Engineer: What is the target, and where does the binder sit on it?

Analyst: It is an anti-sigma factor antagonist from a Bacillota bacterium, possibly one domain of it. The site is mostly helical. One part is greasy, with Leu60, Ala61, Leu64, Leu92, Leu95 and Leu98; beside it lies a charged stretch that includes Arg66, Arg68 and Lys69.

Engineer: These are the starting sequences.
Target: MIINAEKIGTAIVARIQGELDMANADQLRASIDEKLDQYETIRDVYLICDAVPFIDSSGLAVLLGRYRKLEERGGKLFIANPSPQARRVMELSGLSKLVGICDNWNPADLQQRGVTNG
Starting binder, an 80-residue minibinder: SLAERKREYGRILKRLYEGRMREVKLLGNEKAERAVEFVYRVSENAIENAKTAADAKEAVRDFEGFAKVLVAQLKREAAQ

Predicted complex (target, then binder):
Amino acid sequence: MIINAEKIGTAIVARIQGELDMANADQLRASIDEKLDQYETIRDVYLICDAVPFIDSSGLAVLLGRYRKLEERGGKLFIANPSPQARRVMELSGLSKLVGICDNWNPADLQQRGVTNG
Amino acid sequence: SLAERKREYGRILKRLYEGRMREVKLLGNEKAERAVEFVYRVSENAIENAKTAADAKEAVRDFEGFAKVLVAQLKREAAQ
Repeated sequence: MIINAEKIGTAIVARIQGELDMANADQLRASIDEKLDQYETIRDVYLICDAVPFIDSSGLAVLLGRYRKLEERGGKLFIANPSPQARRVMELSGLSKLVGICDNWNPADLQQRGVTNG
Repeated sequence: SLAERKREYGRILKRLYEGRMREVKLLGNEKAERAVEFVYRVSENAIENAKTAADAKEAVRDFEGFAKVLVAQLKREAAQ
């Protein structure tokens, strides 16, 4: 699994490539936690998932934990461009009611947030 | 031992699940019931696969944090 994360304003944008499963769930957790620990001003995390074909229970557990950490600091988790399988898992878990789900999303939308699609 | 700690956290998780499921059932929301059960199974698996007691503890915290927010949202909707 490849993770590319960067800070844009008060958000972290993480592009993920590969399945989210037991083999790589800890890598995603550590990558996000490093940024959250490094930058106390971060409120939101966007996970760009158009290259993530599958999420299993281990991957979902990481999403739940990151949701909790962000909720505690007043921020929000966003799942951008989820595959049909990823969307189904989030719907079954109820996360789809708690996280932001963004379709056809790219990082430029942060610079135009509140203008382009609102 | 790690195994003993994981069994302890598994028992705690089960008690939390049972309490939260009772709350959700009283509110009469079938989708929420399925969500709580699904997330319970995810958390149970996370404890089973945890490599440290701290990771198992975090799985319990993650479940309770999720369930707390979901139940609070359901209560607000029911009060409307």

Analyst: Every structure and every binding verdict here is computed; nothing has been measured. The parent sequence is whichever design currently leads. At first that is the starting binder, which uses helices 2 and 3. In its model, Phe38, Val39 and Val42 on helix 2 and Phe66 and Val69 on helix 3 cover greasy target residues, while Glu58 and Asp62 on helix 3 pair with the target's Arg68.

Engineer: Rank V42M, on helix 2, against the parent sequence: which is predicted to bind more strongly?

Analyst: The parent sequence, so it stays. Its Val42 sits against the target's Ser57, Leu60 and Ala61. Met42 has no reliable modelled placement, so its contacts are unknown. The longer side chain may simply be too big for this spot.

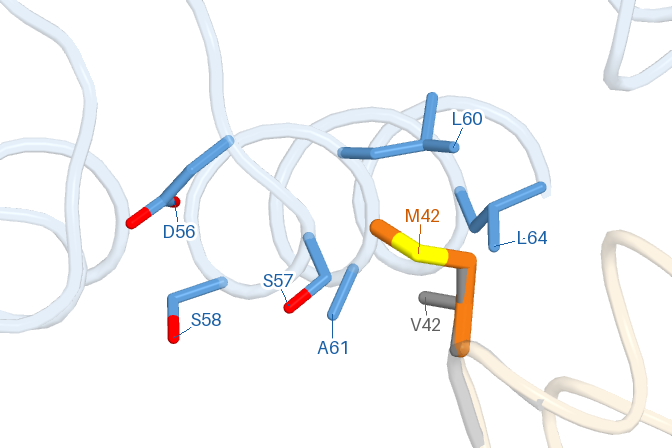
V42M near target residues Ser57, Leu60 and Ala61, laid onto the earlier pose; old side chain gray, new one orange, target residues blue. Dashes in these pictures mark polar contacts in a single prediction; the text counts only contacts that most of the models share.

Engineer: Is binding lost with E58D, on helix 3?

Analyst: Yes, a decline is predicted, and the parent sequence is kept. Glu58 forms a salt bridge with the target's Arg68. Asp58 carries the same charge on a shorter side chain, which may not reach as well, though the model doesn't place it confidently.

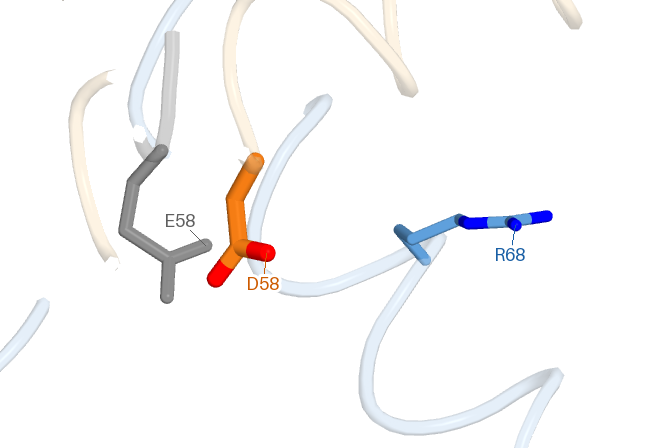
E58D beside the target's Arg68.

Engineer: Quick check on E58N + R61H + D62E, all on helix 3: gain, loss or wash?

Analyst: Loss, and a large one by prediction; the parent sequence stands. Originally Glu58 and Asp62 both pair with the target's Arg68, and Asp62 also touches Gly65. Arg61 lies against Arg68, an unfavorable like charge, but pairs with the target's Glu72. The new contacts can't be read with confidence, and this candidate alone can't say which replacement does the damage.

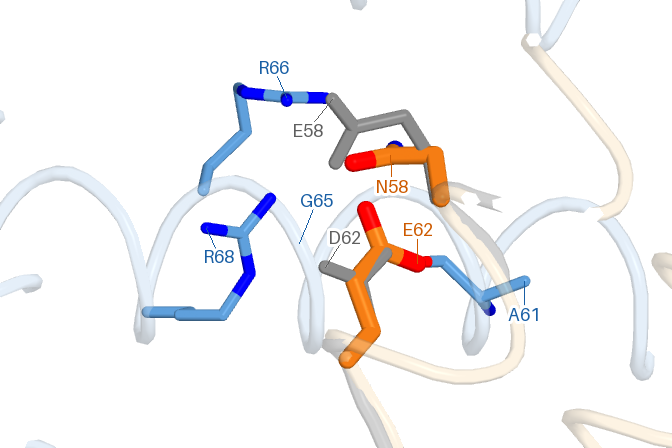
E58N and D62E near target residues Gly65, Arg66 and Arg68, laid onto the earlier pose.

Engineer: Now N29S + F38A + Q73R. Does this candidate or the parent sequence come out stronger?

Analyst: The parent sequence is the predicted stronger binder and remains in place. Asn29, in a loop, and Gln73, on helix 3, have no steady target contact there. Phe38, on helix 2, covers the target's Leu60, Leu92 and Ser93. Alanine offers far less greasy surface, a plausible reason for the decline, but the three changes aren't separated.

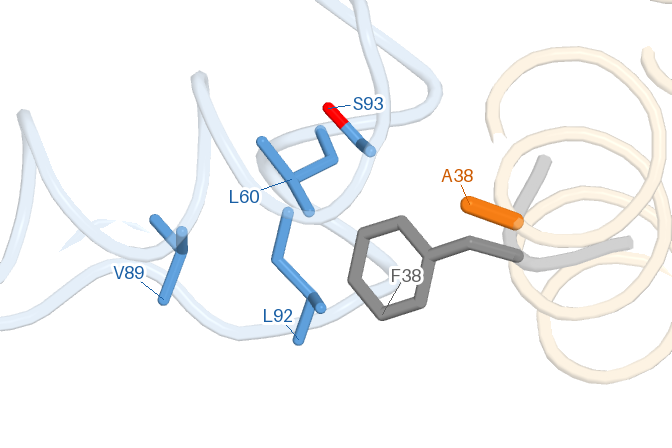
F38A near target residues Leu60, Leu92 and Ser93.

Engineer: Is binding lost with F38T on its own?

Analyst: Yes, the prediction is a plain decline, so the parent sequence holds. Phe38 covers the same Leu60, Leu92 and Ser93 surface. Threonine is smaller, more polar and not aromatic, so it probably covers the leucines less well. Its own contacts remain uncertain.

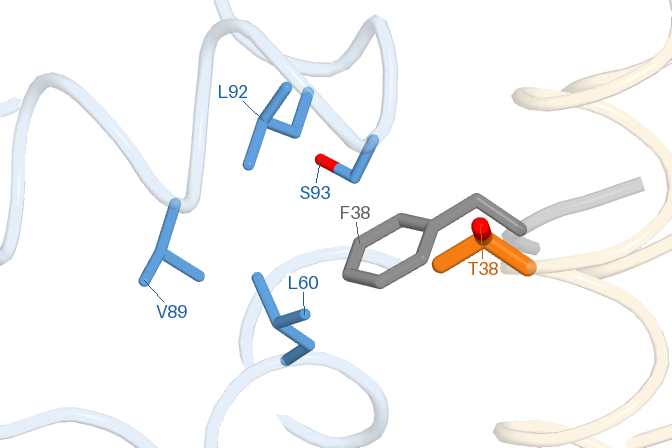
F38T near target residues Leu60, Leu92 and Ser93.

Engineer: D62E, this time alone: gain, loss or wash?

Analyst: Loss, predicted to be large, and the parent sequence is retained. Asp62 on helix 3 touches the target's Gly65 and forms a salt bridge with Arg68. Glutamate keeps the charge but is longer, so the likely problem is fit beside Gly65. The model gives no dependable new position.

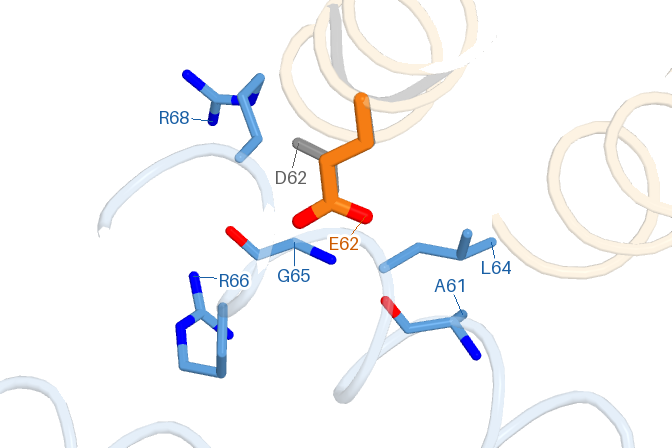
D62E near target residues Gly65 and Arg68, laid onto the earlier pose.

Engineer: Rank V39I, on helix 2, against the parent sequence.

Analyst: The parent sequence is predicted to bind more strongly and carries on. Val39 rests on the target's Leu64 and Ser93. Isoleucine is just as greasy but slightly larger, which hints at limited room. Where Ile39 ends up is unclear.

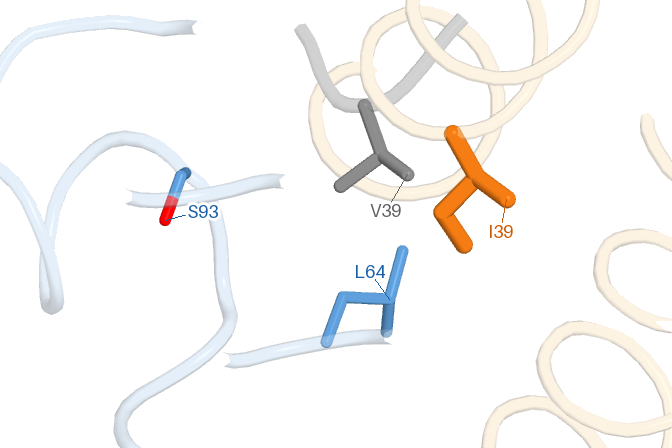
V39I near target residues Leu64 and Ser93.

Engineer: Is binding lost with N29S + F38A + R61E?

Analyst: Yes, heavily, according to the predictions, and the parent sequence is unchanged. Phe38 would give up its cover of the target's Leu60, Leu92 and Ser93, and Arg61 its salt bridge with Glu72, along with its awkward closeness to Arg68. Asn29 has no steady contact to lose. The new contacts are unresolved, so the blame can't be divided.

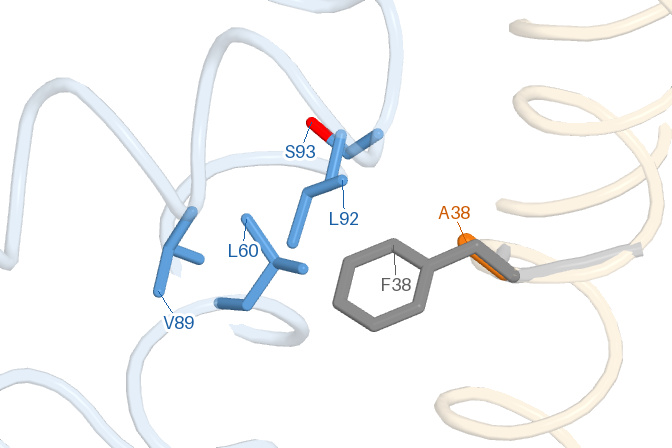
F38A near target residues Leu60, Leu92 and Ser93, laid onto the earlier pose.

Engineer: R34K + E58G + D62P: gain, loss or wash?

Analyst: Loss, by prediction, leaving the parent sequence in front. Arg34 on helix 2 has no steady target contact. On helix 3, E58G and D62P together remove both negative charges that pair with the target's Arg68, which probably hurts. How the shares split isn't known.

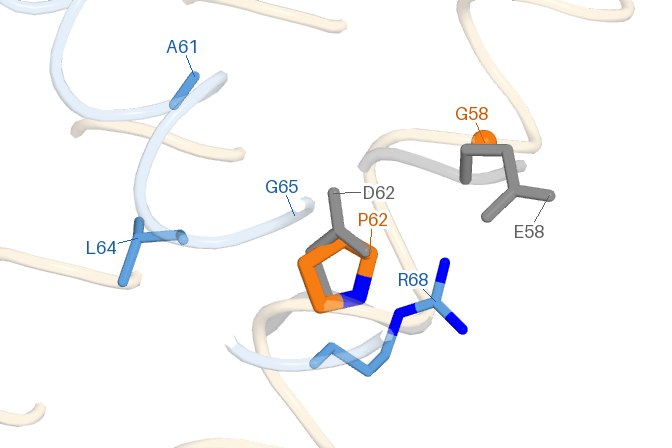
E58G and D62P near target residues Gly65 and Arg68, laid onto the earlier pose.

Engineer: And V39L: does it outrank the parent sequence?

Analyst: No, the parent sequence is the stronger of the two in the predictions and stays. Val39 again gives up its known contacts with the target's Leu64 and Ser93 for a larger greasy side chain of uncertain position. As with isoleucine, size is the likelier objection, since greasiness is kept.

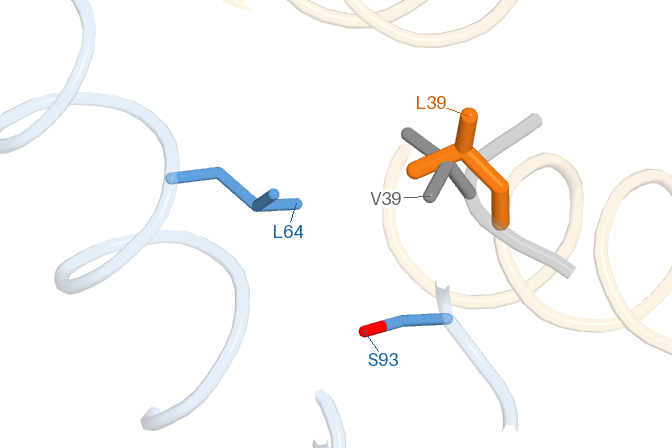
V39L near target residues Leu64 and Ser93.

Engineer: Is binding lost with D62Y?

Analyst: Yes, with a large predicted drop; the parent sequence is kept. Tyrosine has no negative charge to offer the target's Arg68, and it is much bulkier than the aspartate that sits against Gly65. Either change could matter, and the new contacts aren't reliably modelled.

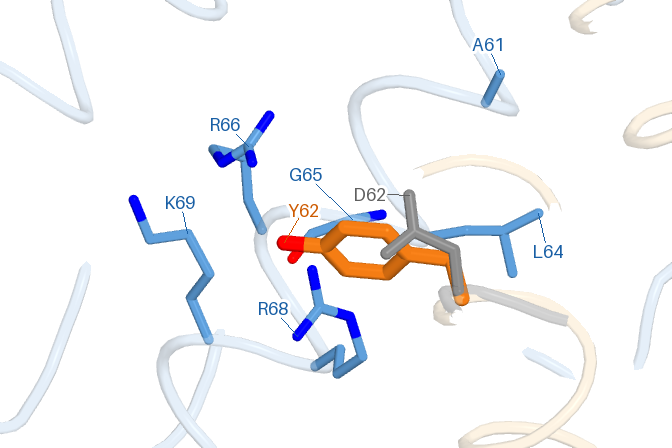
D62Y near target residues Gly65, Arg66 and Arg68, laid onto the earlier pose.

Engineer: Take D62P without its earlier companions. Gain, loss or wash?

Analyst: Loss, again a large one in the predictions, and the parent sequence continues. Proline can't replace Asp62's salt bridge with the target's Arg68, so lost charge is a reasonable explanation. This candidate shows that D62P is harmful by itself, although its exact pose is uncertain.

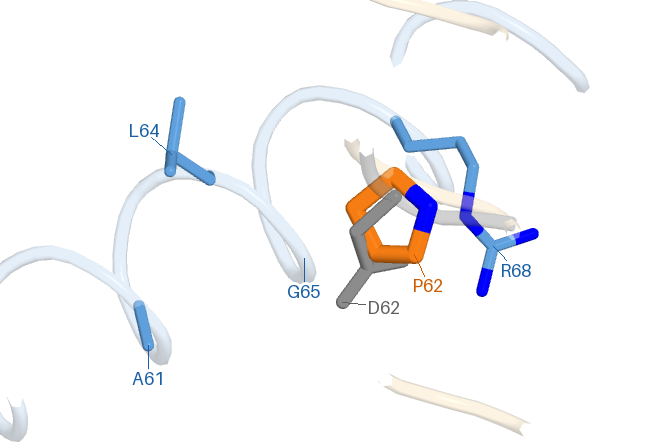
D62P near target residues Gly65 and Arg68, laid onto the earlier pose.

Engineer: Rank F38D against the parent sequence.

Analyst: The parent sequence is predicted to be stronger and remains. Phe38 is a large aromatic lying on the target's Leu60, Leu92 and Ser93. Aspartate puts a small charged group there, poorly suited to leucines. No trustworthy contacts are available for Asp38.

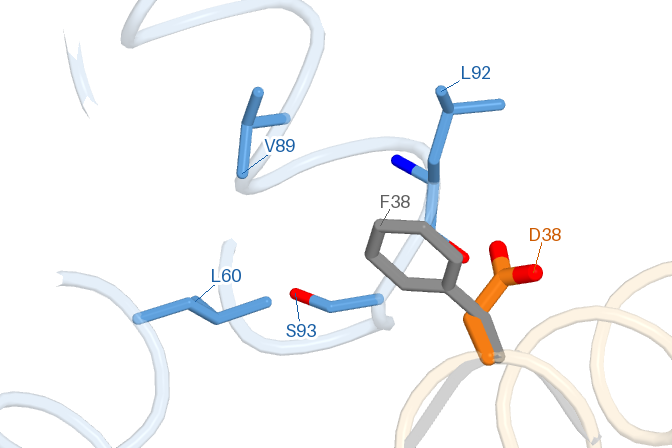
F38D near target residues Leu60, Leu92 and Ser93, laid onto the earlier pose.

Engineer: Is binding lost with A35Q + E44Q + R76K?

Analyst: No, it's gained, and by a large predicted margin, so this candidate becomes the parent sequence. On helix 2, Ala35 only grazes the target's Leu92, Ser93 and Gly94. Gln35 hydrogen-bonds to the backbone of Glu91 and sits against Ser93 and Gly94. Residues 44, on helix 2, and 76, on helix 3, have no steady target contact before or after. Elsewhere, the binder's Lys31 gains a salt bridge with Glu91 and Phe66 reaches Tyr67 and Leu95, while Val39 loses Leu64. The polar contact from Gln35 may help, but the three replacements were never tested apart.

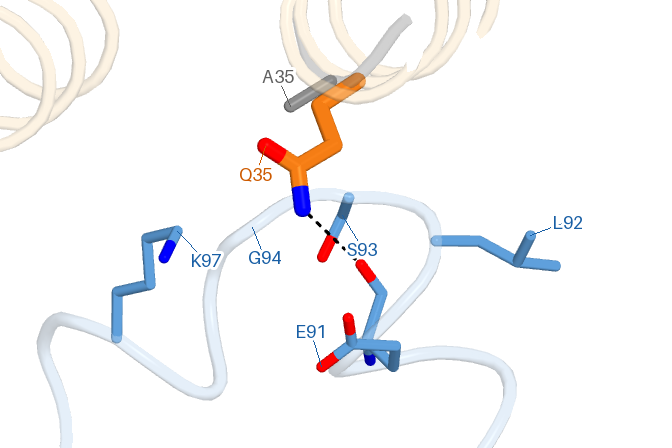
A35Q near target residues Glu91, Ser93 and Gly94.

Engineer: On that new parent sequence, R61E, on helix 3: gain, loss or wash?

Analyst: Gain, by prediction, and it is carried forward. Arg61 lies against the target's Arg68, positive beside positive. Glu61 makes only slight contact with Arg68, so relief from like-charge repulsion is the likelier benefit. The binder's Asn45 also gains a hydrogen bond to Ser57, while Glu58 loses its salt bridge with Arg68.

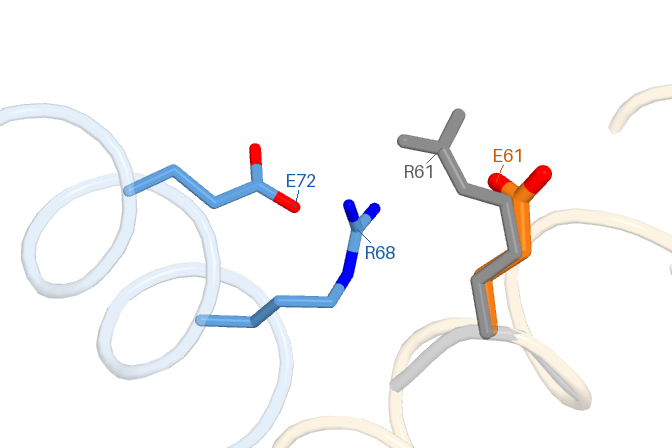
R61E near target residues Arg68 and Glu72.

Engineer: Rank D62S against this parent sequence.

Analyst: The parent sequence is much the stronger in the predictions and stays. Asp62 still touches the target's Gly65 and pairs with Arg68. Serine is small enough but uncharged, so the missing salt bridge is the probable cost. Its modelled contacts aren't dependable.

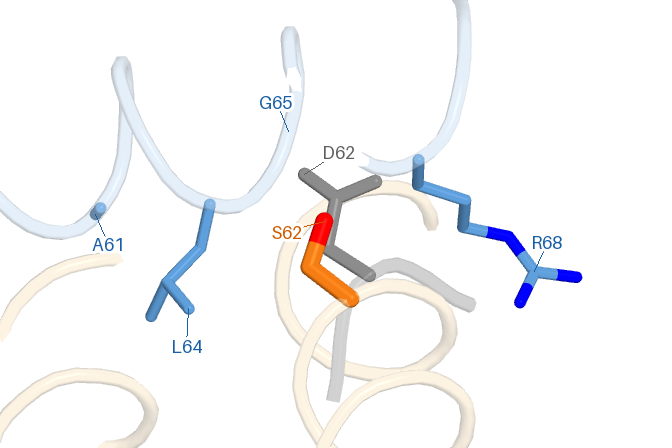
D62S near target residues Gly65 and Arg68.

Engineer: Is binding lost with V69A, on helix 3?

Analyst: No, it's predicted to improve, and the candidate becomes the parent sequence. Val69 touches the target's Glu71 and Leu98; Ala69 keeps Leu98 and trades Glu71 for Tyr67. Alanine has less greasy surface, so the contacts don't clearly explain the gain. A better fit for a smaller side chain is only a possibility.

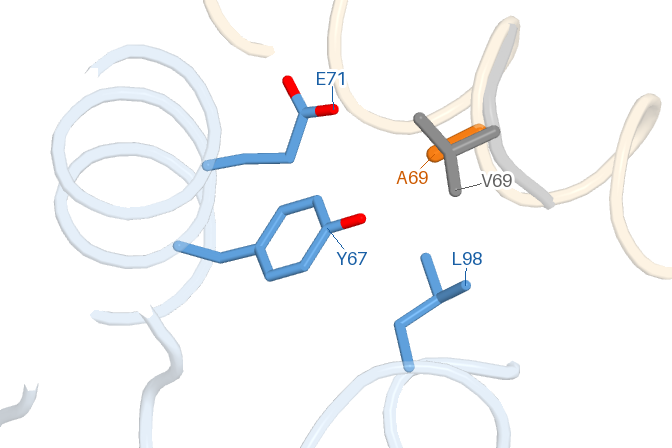
V69A near target residues Tyr67, Glu71 and Leu98.

Engineer: Which design leads overall?

Analyst: The one carrying A35Q, E44Q, R76K, R61E and V69A, predicted to bind far more strongly than the starting binder.
Final binder: SLAERKREYGRILKRLYEGRMREVKLLGNEKAERQVEFVYRVSQNAIENAKTAADAKEAVEDFEGFAKALVAQLKKEAAQ

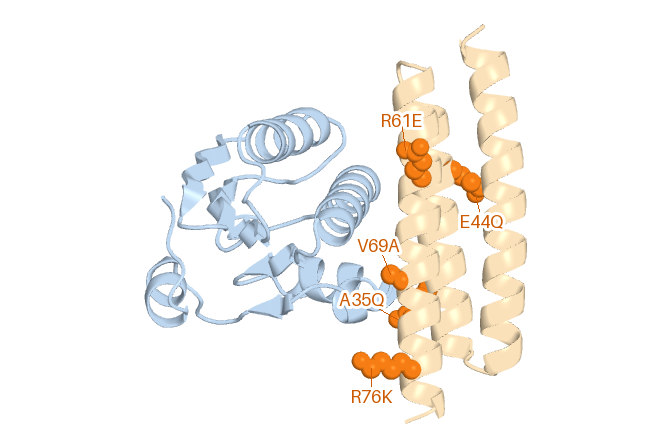
The whole final complex, target pale blue and binder pale orange, with side chains that differ from the start as orange spheres.

Engineer: So what does this target want from a binder?

Analyst: The predictions favor a greasy helix 2 face with closely matched sizes. Position 38 wants a large aromatic over Leu60, Leu92 and Ser93: threonine and aspartate each do worse alone, and alanine appears only in losing combinations. Positions 39 and 42 favor valine; isoleucine or leucine at 39 and methionine at 42 are all predicted to weaken binding.

On helix 3, position 62 is the most sensitive one tested. It wants aspartate, both short and negative, beside Gly65 and Arg68; glutamate, serine, tyrosine and proline each cost a lot. Glutamate beats aspartate at 58 in the starting binder, though its partner shifts, and in the final model it pairs with Arg66. At 61, avoid a positive charge near Arg68; glutamate is favored once the position 35, 44 and 76 changes are present. Alanine is favored over valine at 69, for reasons that remain unclear.

Near Glu91, a polar glutamine at 35 and a positive lysine at 31 look useful, but with doubt: glutamine arrived with two other replacements, and Lys31 was never varied. Phe66, lying over Leu64, Leu95 and Leu98, was never varied either, so its importance is inferred from contacts alone.